# Shaping a nanobody against a GNAT family acetyltransferase

The target is a GNAT family acetyltransferase from Solirubrobacter, and the site is built mostly from loops and stretches of helix. Its chemistry is mixed: alanine, leucine and proline lie beside serines, charged groups and exposed backbone. A binder has to cover the nonpolar surface while compensating any polar group it takes away from water.

Target sequence: MFNQLTRRKEIPVTHSTLRIRQARHSDAAALERLAALDSSRMPHGDVLLAEVGDELWAALSLDDGHAVADPLRPSADAVLLLGQRGRQLRRRARRGAHARLRFA

Starting nanobody (VHH) sequence: EVQLVESGGGVVQPGRSLRLSCAASGFNISKYFMHWVRQAPGKGLEWIGNINTDGKKYYNPSLKSLVTISRDDSTNTLYLQMNSLRAEDTAIYYCARKEKNLPQVDRWGKGTLVTVSS

Here is the predicted structure of the unmutated complex.
């Protein structure tokens, strides 16, 4: 119910594209805030971020698959895409390691 | 029917304190993550903080020293204590619920208006 009202109150059209990138040390404060928003522990290790414009909407640990998301944004798609990207990256790493072991 | 009803808003002078209530019905607040969020006139939503199912609390760092969230499971009521109120705290204050395993808030209250005016 309120999500419909919130959409009406916001500047309604966004053309910002979802970006996925790896977290850097300078992202630590934003990640801490995101984890707090989601009532969750910090994602750690190698972390992927999903951003819309300059806003952080979701993050995923590549080490253990732990995800956090901004519950006040329509972040369900961001979480889905982070999951897809994370699985893609793990498959490439596994194939690389597997190939080296076979031929080395 | 799931409902969230905020109360306790009104006109208050700067420097005073105010406690808001959010009465929940149709569900048990101890089983959900519960949030306080506000919207100042002409601005977007600002997250204040939450309390999760195990009672841990998280706050917007910019408001952490000014607010306290609590809940009373026996009355199914969420509270927001606000101290040292300033004109910039003028806003509609909402409570919201989120399922632990879902990424988004799924229910909001109607809001209660707080006006901080000298």
């Amino acid at each position: 119910m309120f999500n419909q009202l919130t959409r009406r109150k916001e500047i309604p059209v966004t053309h910002s594209t979802l970006r996925i990138r790896q977290a850097r040390h300078s992202d630590a404060a934003a990640l801490e805030r995101l984890a707090a928003l989601d009532s969750s522990r910090m994602p750690h290790g190698d972390v992927l971020l999903a951003e819309v414009g300059d806003e952080l909407w979701a993050a995923l640990s590549l080490d253990d698959g732990h995800a956090v998301a901004d519950p006040l944004r329509p972040s369900a798609d961001a979480v889905l895409l982070l999951g897809q990207r994370g699985r893609q990256l793990r498959r490439r790493a596994r194939r690389g390691a597997h190939a080296r072991l076979r031929f080395a | 029917e799931v409902q969230l009803v905020e109360s306790g808003g009104g006109v208050v002078q700067p420097g005073r304190s105010l406690r808001l209530s959010c009465a929940a019905s149709g569900f048990n607040i101890s089983k959900y993550f519960m949030h306080w969020v506000r919207q100042a006139p002409g601005k977007g939503l600002e997250w204040i903080g939450n309390i999760n199912t195990d009672g841990k609390k998280y706050y917007n760092p910019s408001l952490k020293s000014l607010v306290t969230i609590s809940r009373d499971d026996s009355t199914n009521t969420l509270y927001l204590q606000m101290n040292s109120l300033r004109a910039e705290d003028t806003a509609i204050y909402y409570c919201a619920r989120k399922e632990k395993n879902l990424p988004q808030v799924d229910r909001w209250g109607k809001g209660t208006l707080v006006t901080v005016s000298s």

Nothing here is measured in a lab; the structures and the effect of each substitution are all computed. Residues are numbered sequentially along each chain, not by an antibody scheme. Each step is compared with the parent, meaning the best design so far.

1. N50V changes the binder's Asn50 in CDR2, which hydrogen-bonds to target Ser39 and the backbone of Ala36 and Leu37. When it is introduced, the predicted complex is weaker, so the parent stays. No reliable pose emerges. Valine's side chain cannot hydrogen-bond, and probably leaves these polar groups without a partner.

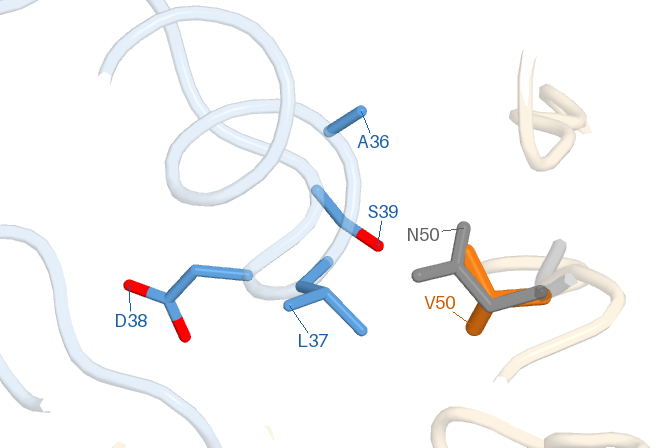
N50V beside target Ala36, Leu37, Asp38 and Ser39, with the old side chain gray, the new one orange and the target's residues blue. Only one of the repeated predictions is pictured each time, with dashes for its possible hydrogen bonds; the text goes by what most predictions agree on, which may be fewer bonds.

2. V105I enlarges the binder's Val105 in CDR3, which rests against target Pro71 and shares a backbone-to-backbone hydrogen bond with it. If it goes ahead, the parent is about matched in predicted binding, and valine is retained. Isoleucine makes the same contacts, so its extra carbon seems to add little.

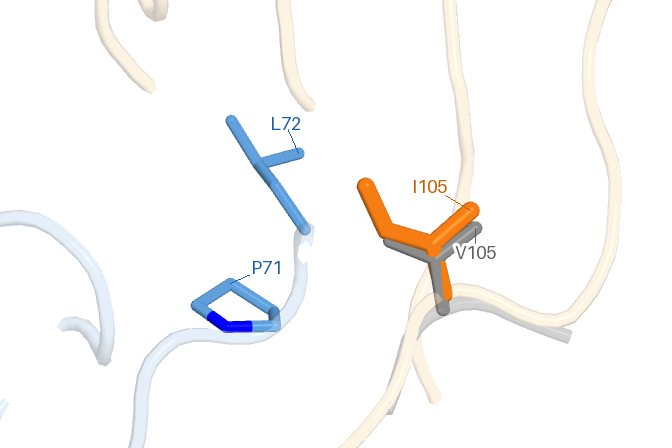
V105I beside target Pro71 and Leu72.

3. V105G removes the same binder side chain from its place against target Pro71. This variant is expected to bind less tightly than the parent and is dropped. Its placement is uncertain. Glycine could still make the backbone bond, so lost packing or a floppier loop is the likelier cause.

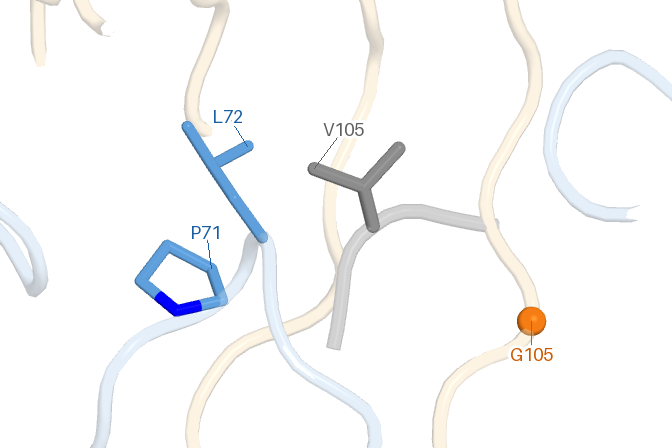
V105G laid onto the parent's pose, with target Pro71 and Leu72.

4. V105L puts leucine where the binder's valine meets target Pro71. With it, the modelled complex is weaker, and Val105 stays. There is no trustworthy pose to inspect. Valine and isoleucine both branch at the beta carbon, a shape that may brace the backbone for its hydrogen bond and that leucine lacks.

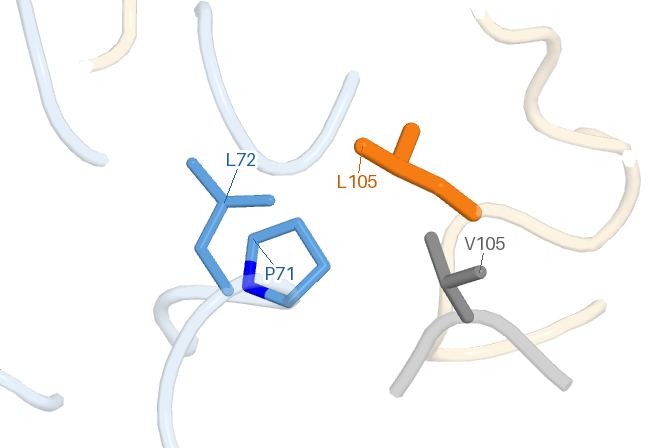
V105L near target Pro71 and Leu72.

5. F33N replaces the binder's Phe33 in CDR1, whose ring lies against target Ser39. If it is made, predicted binding roughly equals that of the parent, which is kept. Asn33 finds no steady contact, and the pose shifts. The ring appears dispensable, though the shift complicates the comparison.

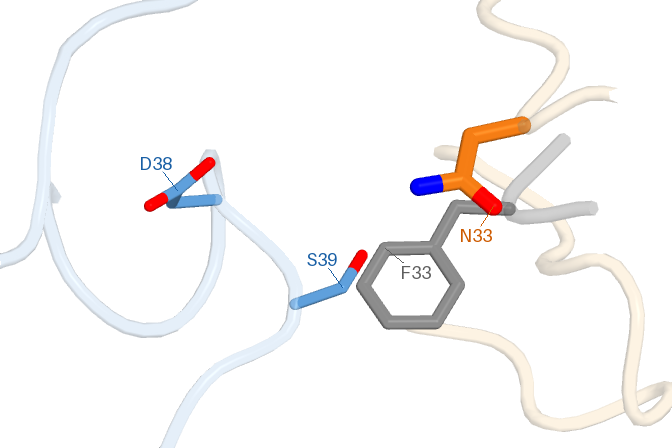
F33N beside target Asp38 and Ser39.

6. N50S shortens the binder asparagine that bonds to target Ser39 and the Ala36 and Leu37 backbone. The variant is predicted to bind about as tightly as the parent, and Asn50 remains. Serine keeps only the bond to Ser39. Set beside N50V, this suggests that a small polar group matters more than reaching the backbone.

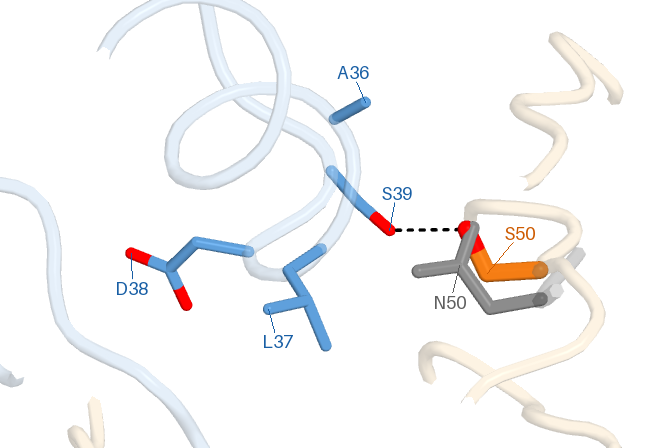
N50S with target Ala36, Leu37, Asp38 and Ser39.

7. K98N alters the binder's Lys98 in CDR3, which forms a salt bridge with target Asp38 and touches Pro71. When asparagine takes over, the computed complex is weaker, so lysine stays. The variant has no dependable pose. A shorter, neutral side chain plausibly gives up both charge pairing and packing.

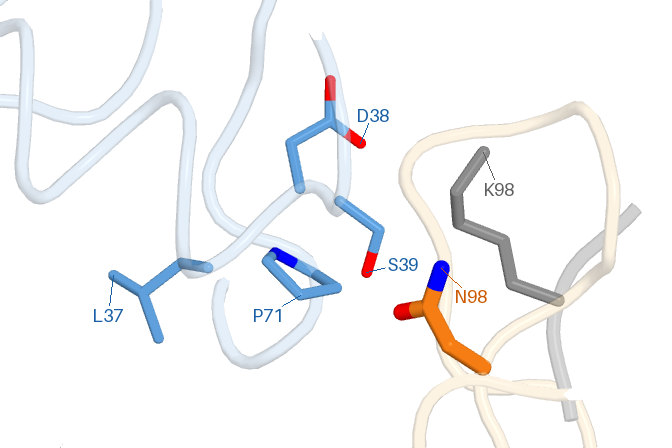
K98N with target Leu37, Asp38, Ser39 and Pro71.

8. K98G strips away the binder side chain that reaches target Asp38 and Pro71. If it goes ahead, the parent remains the better predicted binder. Again the binding geometry is unresolved. The likely losses are those of K98N, perhaps with added flexibility at the base of CDR3.

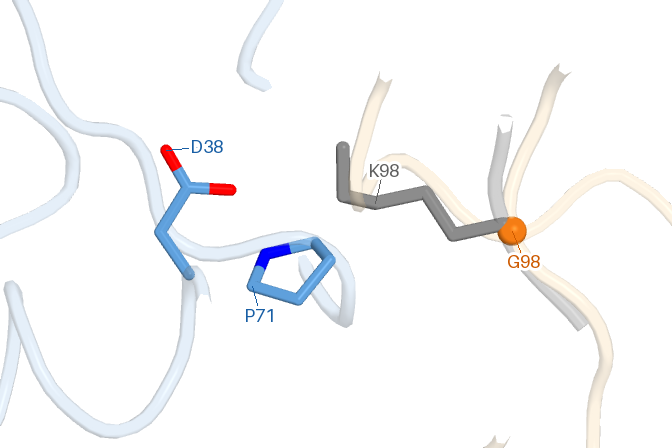
K98G laid onto the parent's pose, with target Asp38 and Pro71.

9. Q104H changes the binder's Gln104 in CDR3, which lies against target Pro74 and hydrogen-bonds to the backbone of Ala76. This variant is modelled as binding less tightly and is set aside. No clear pose results. Histidine can hydrogen-bond, but its rigid ring may not reach the backbone as glutamine does.

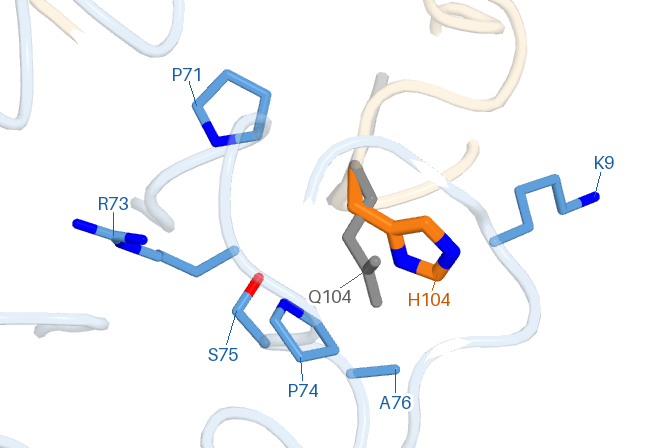
Q104H near target Pro71, Arg73, Pro74, Ser75 and Ala76.

10. Q104L makes that binder position, next to target Pro74 and Ala76, nonpolar. With leucine in place, the predicted complex is weaker, and the parent stands. The new contacts cannot be assigned reliably, but losing the side-chain hydrogen bond is a reasonable explanation.

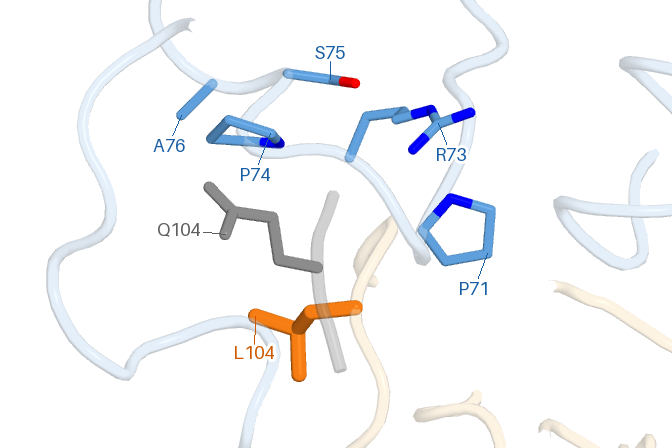
Q104L near target Pro71, Arg73, Pro74, Ser75 and Ala76.

11. P103V replaces the binder's Pro103 in CDR3, which contacts target Ala76. If it is made, the parent is outperformed in predicted binding, so Val103 is carried forward. Valine touches both Ser75 and Ala76 on the target helix, and this broader packing or a freer backbone may explain the gain. The salt bridge from binder Lys98 to target Asp38 disappears, so it is apparently not essential in this variant.

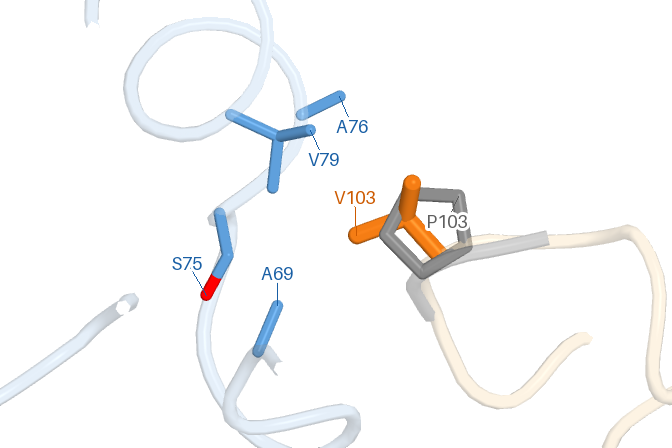
P103V with target Ala69, Ser75, Ala76 and Val79.

12. N52Y puts a large ring at the binder's Asn52 in CDR2, which now only grazes target Ser39. The variant is expected to bind far less tightly than the parent and is discarded. It yields no credible pose. So faint a contact cannot explain the loss; more likely, tyrosine has no room here.

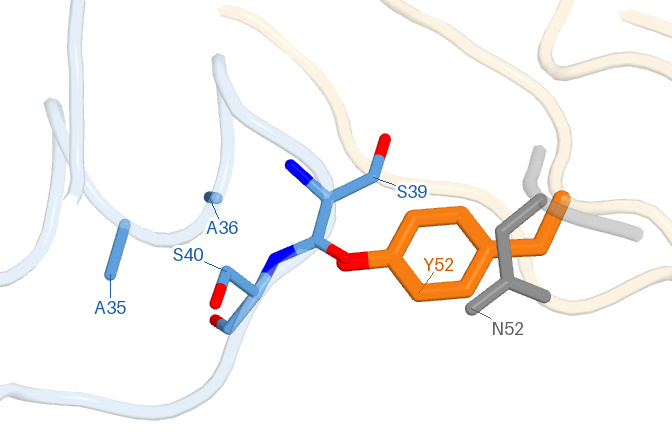
N52Y with target Ala35, Ala36, Ser39 and Ser40.

13. Y58F removes the hydroxyl from the binder's Tyr58 in CDR2, which covers target Ala36 and Ser39. When it is introduced, computed binding is essentially unchanged, and tyrosine is kept. Phenylalanine covers the same residues, suggesting that the ring does the work.

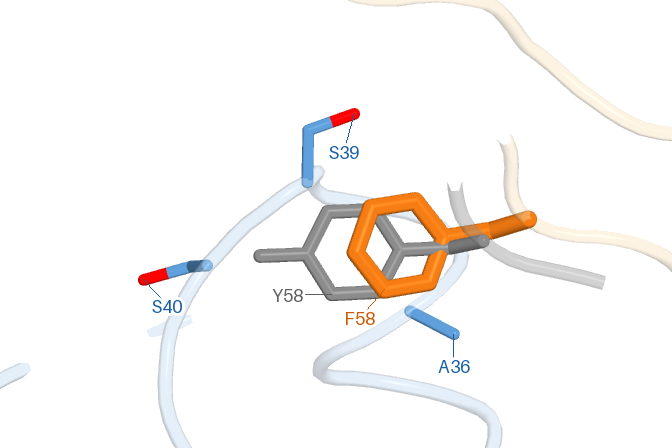
Y58F beside target Ala36, Ser39 and Ser40.

14. Q104E puts a negative charge at binder position 104, where glutamine now touches target Arg73 and Pro74 and bonds to the backbone of Arg73 and Ala76. If it goes ahead, predicted binding surpasses the parent's, and Glu104 is carried forward. Glutamate keeps the packing and bonds to the backbone of target Ser75 and Ala76. These residues begin a helix, where free backbone NH groups should suit a carboxylate. The nearby Arg73 may help, although no salt bridge appears.

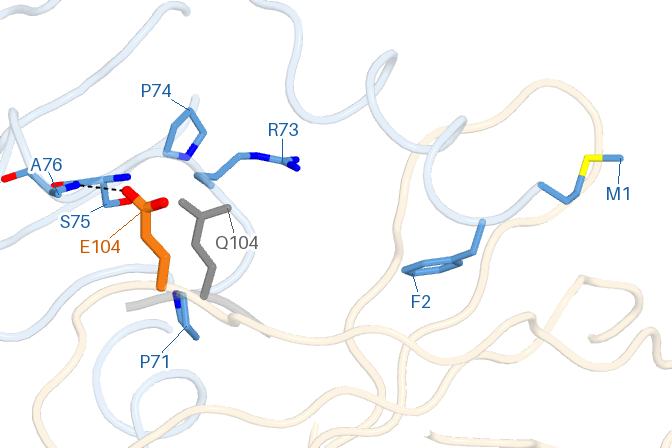
Q104E near target Pro71, Arg73, Pro74, Ser75 and Ala76.

15. F33V trims the binder's Phe33, still lying against target Ser39. This variant is predicted to bind more tightly and becomes the parent. Val33 hardly reaches Ser39, but binder Asn50 now presses against that serine, and binder Asn52 hydrogen-bonds to its side chain and backbone. Removing the ring probably lets CDR2 settle closer. F33N brings no such gain in an earlier parent, so valine's character or the intervening substitutions may also matter.

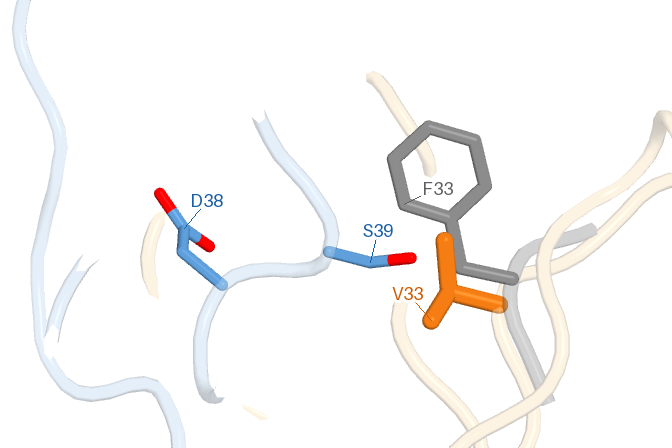
F33V beside target Asp38 and Ser39.

16. E104Y replaces the binder glutamate that touches target Arg73 and Pro74 and bonds to the Ser75 and Ala76 backbone. When tyrosine is introduced, the modelled complex is far weaker, so Glu104 stays. The ring rests on target Pro71 and Pro74, but the hydrogen bonds are gone. Packing apparently cannot replace a well-placed acceptor at the start of the helix.

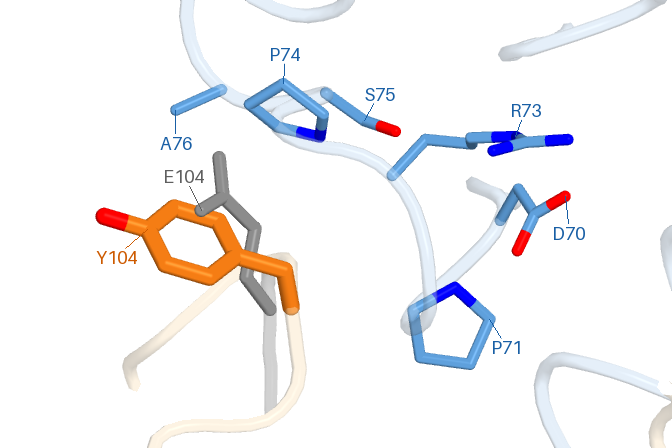
E104Y near target Asp70, Pro71, Arg73, Pro74, Ser75 and Ala76.

The best design overall comes from step 15. It carries F33V, P103V and Q104E, and its predicted binding is far better than that of the starting nanobody, with a confidently modelled interface.

Final sequence: EVQLVESGGGVVQPGRSLRLSCAASGFNISKYVMHWVRQAPGKGLEWIGNINTDGKKYYNPSLKSLVTISRDDSTNTLYLQMNSLRAEDTAIYYCARKEKNLVEVDRWGKGTLVTVSS

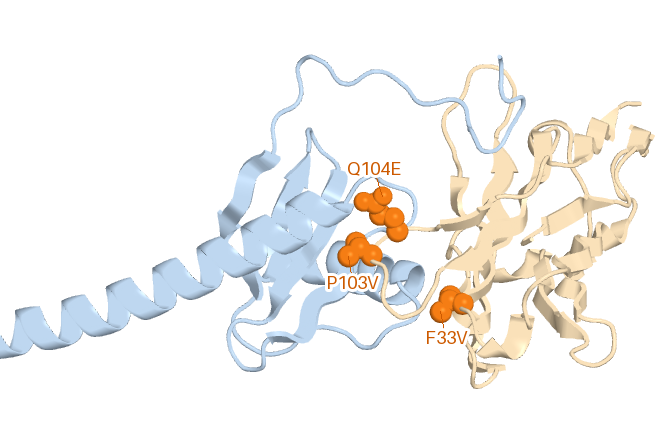
The whole final complex, with the target pale blue, the binder pale orange and the side chains that differ from the start as orange spheres.

The predictions favor a binder that fits two patches on this target. Along target Pro71 to Val79, they favor valine at binder position 103 to cover Ser75, Ala76 and Val79, glutamate at 104 to accept hydrogen bonds from the start of the helix, and beta-branched valine or isoleucine at 105 against Pro71. Around target Ser39, they favor compact side chains on the binder: valine at 33, a small polar residue at 50 and asparagine at 52, flanked by an aromatic ring at 58. The binder's framework residues Val37, Trp47 and Trp108 surround target Leu72, and its Pro61 meets target Arg33, though no step tests these contacts.

The predictions disfavor valine at binder position 50, a bulky ring at 52, glycine or leucine at 105, and histidine, leucine or tyrosine at 104. They also favor keeping Lys98 over asparagine or glycine, although that comparison dates from before its salt bridge is lost.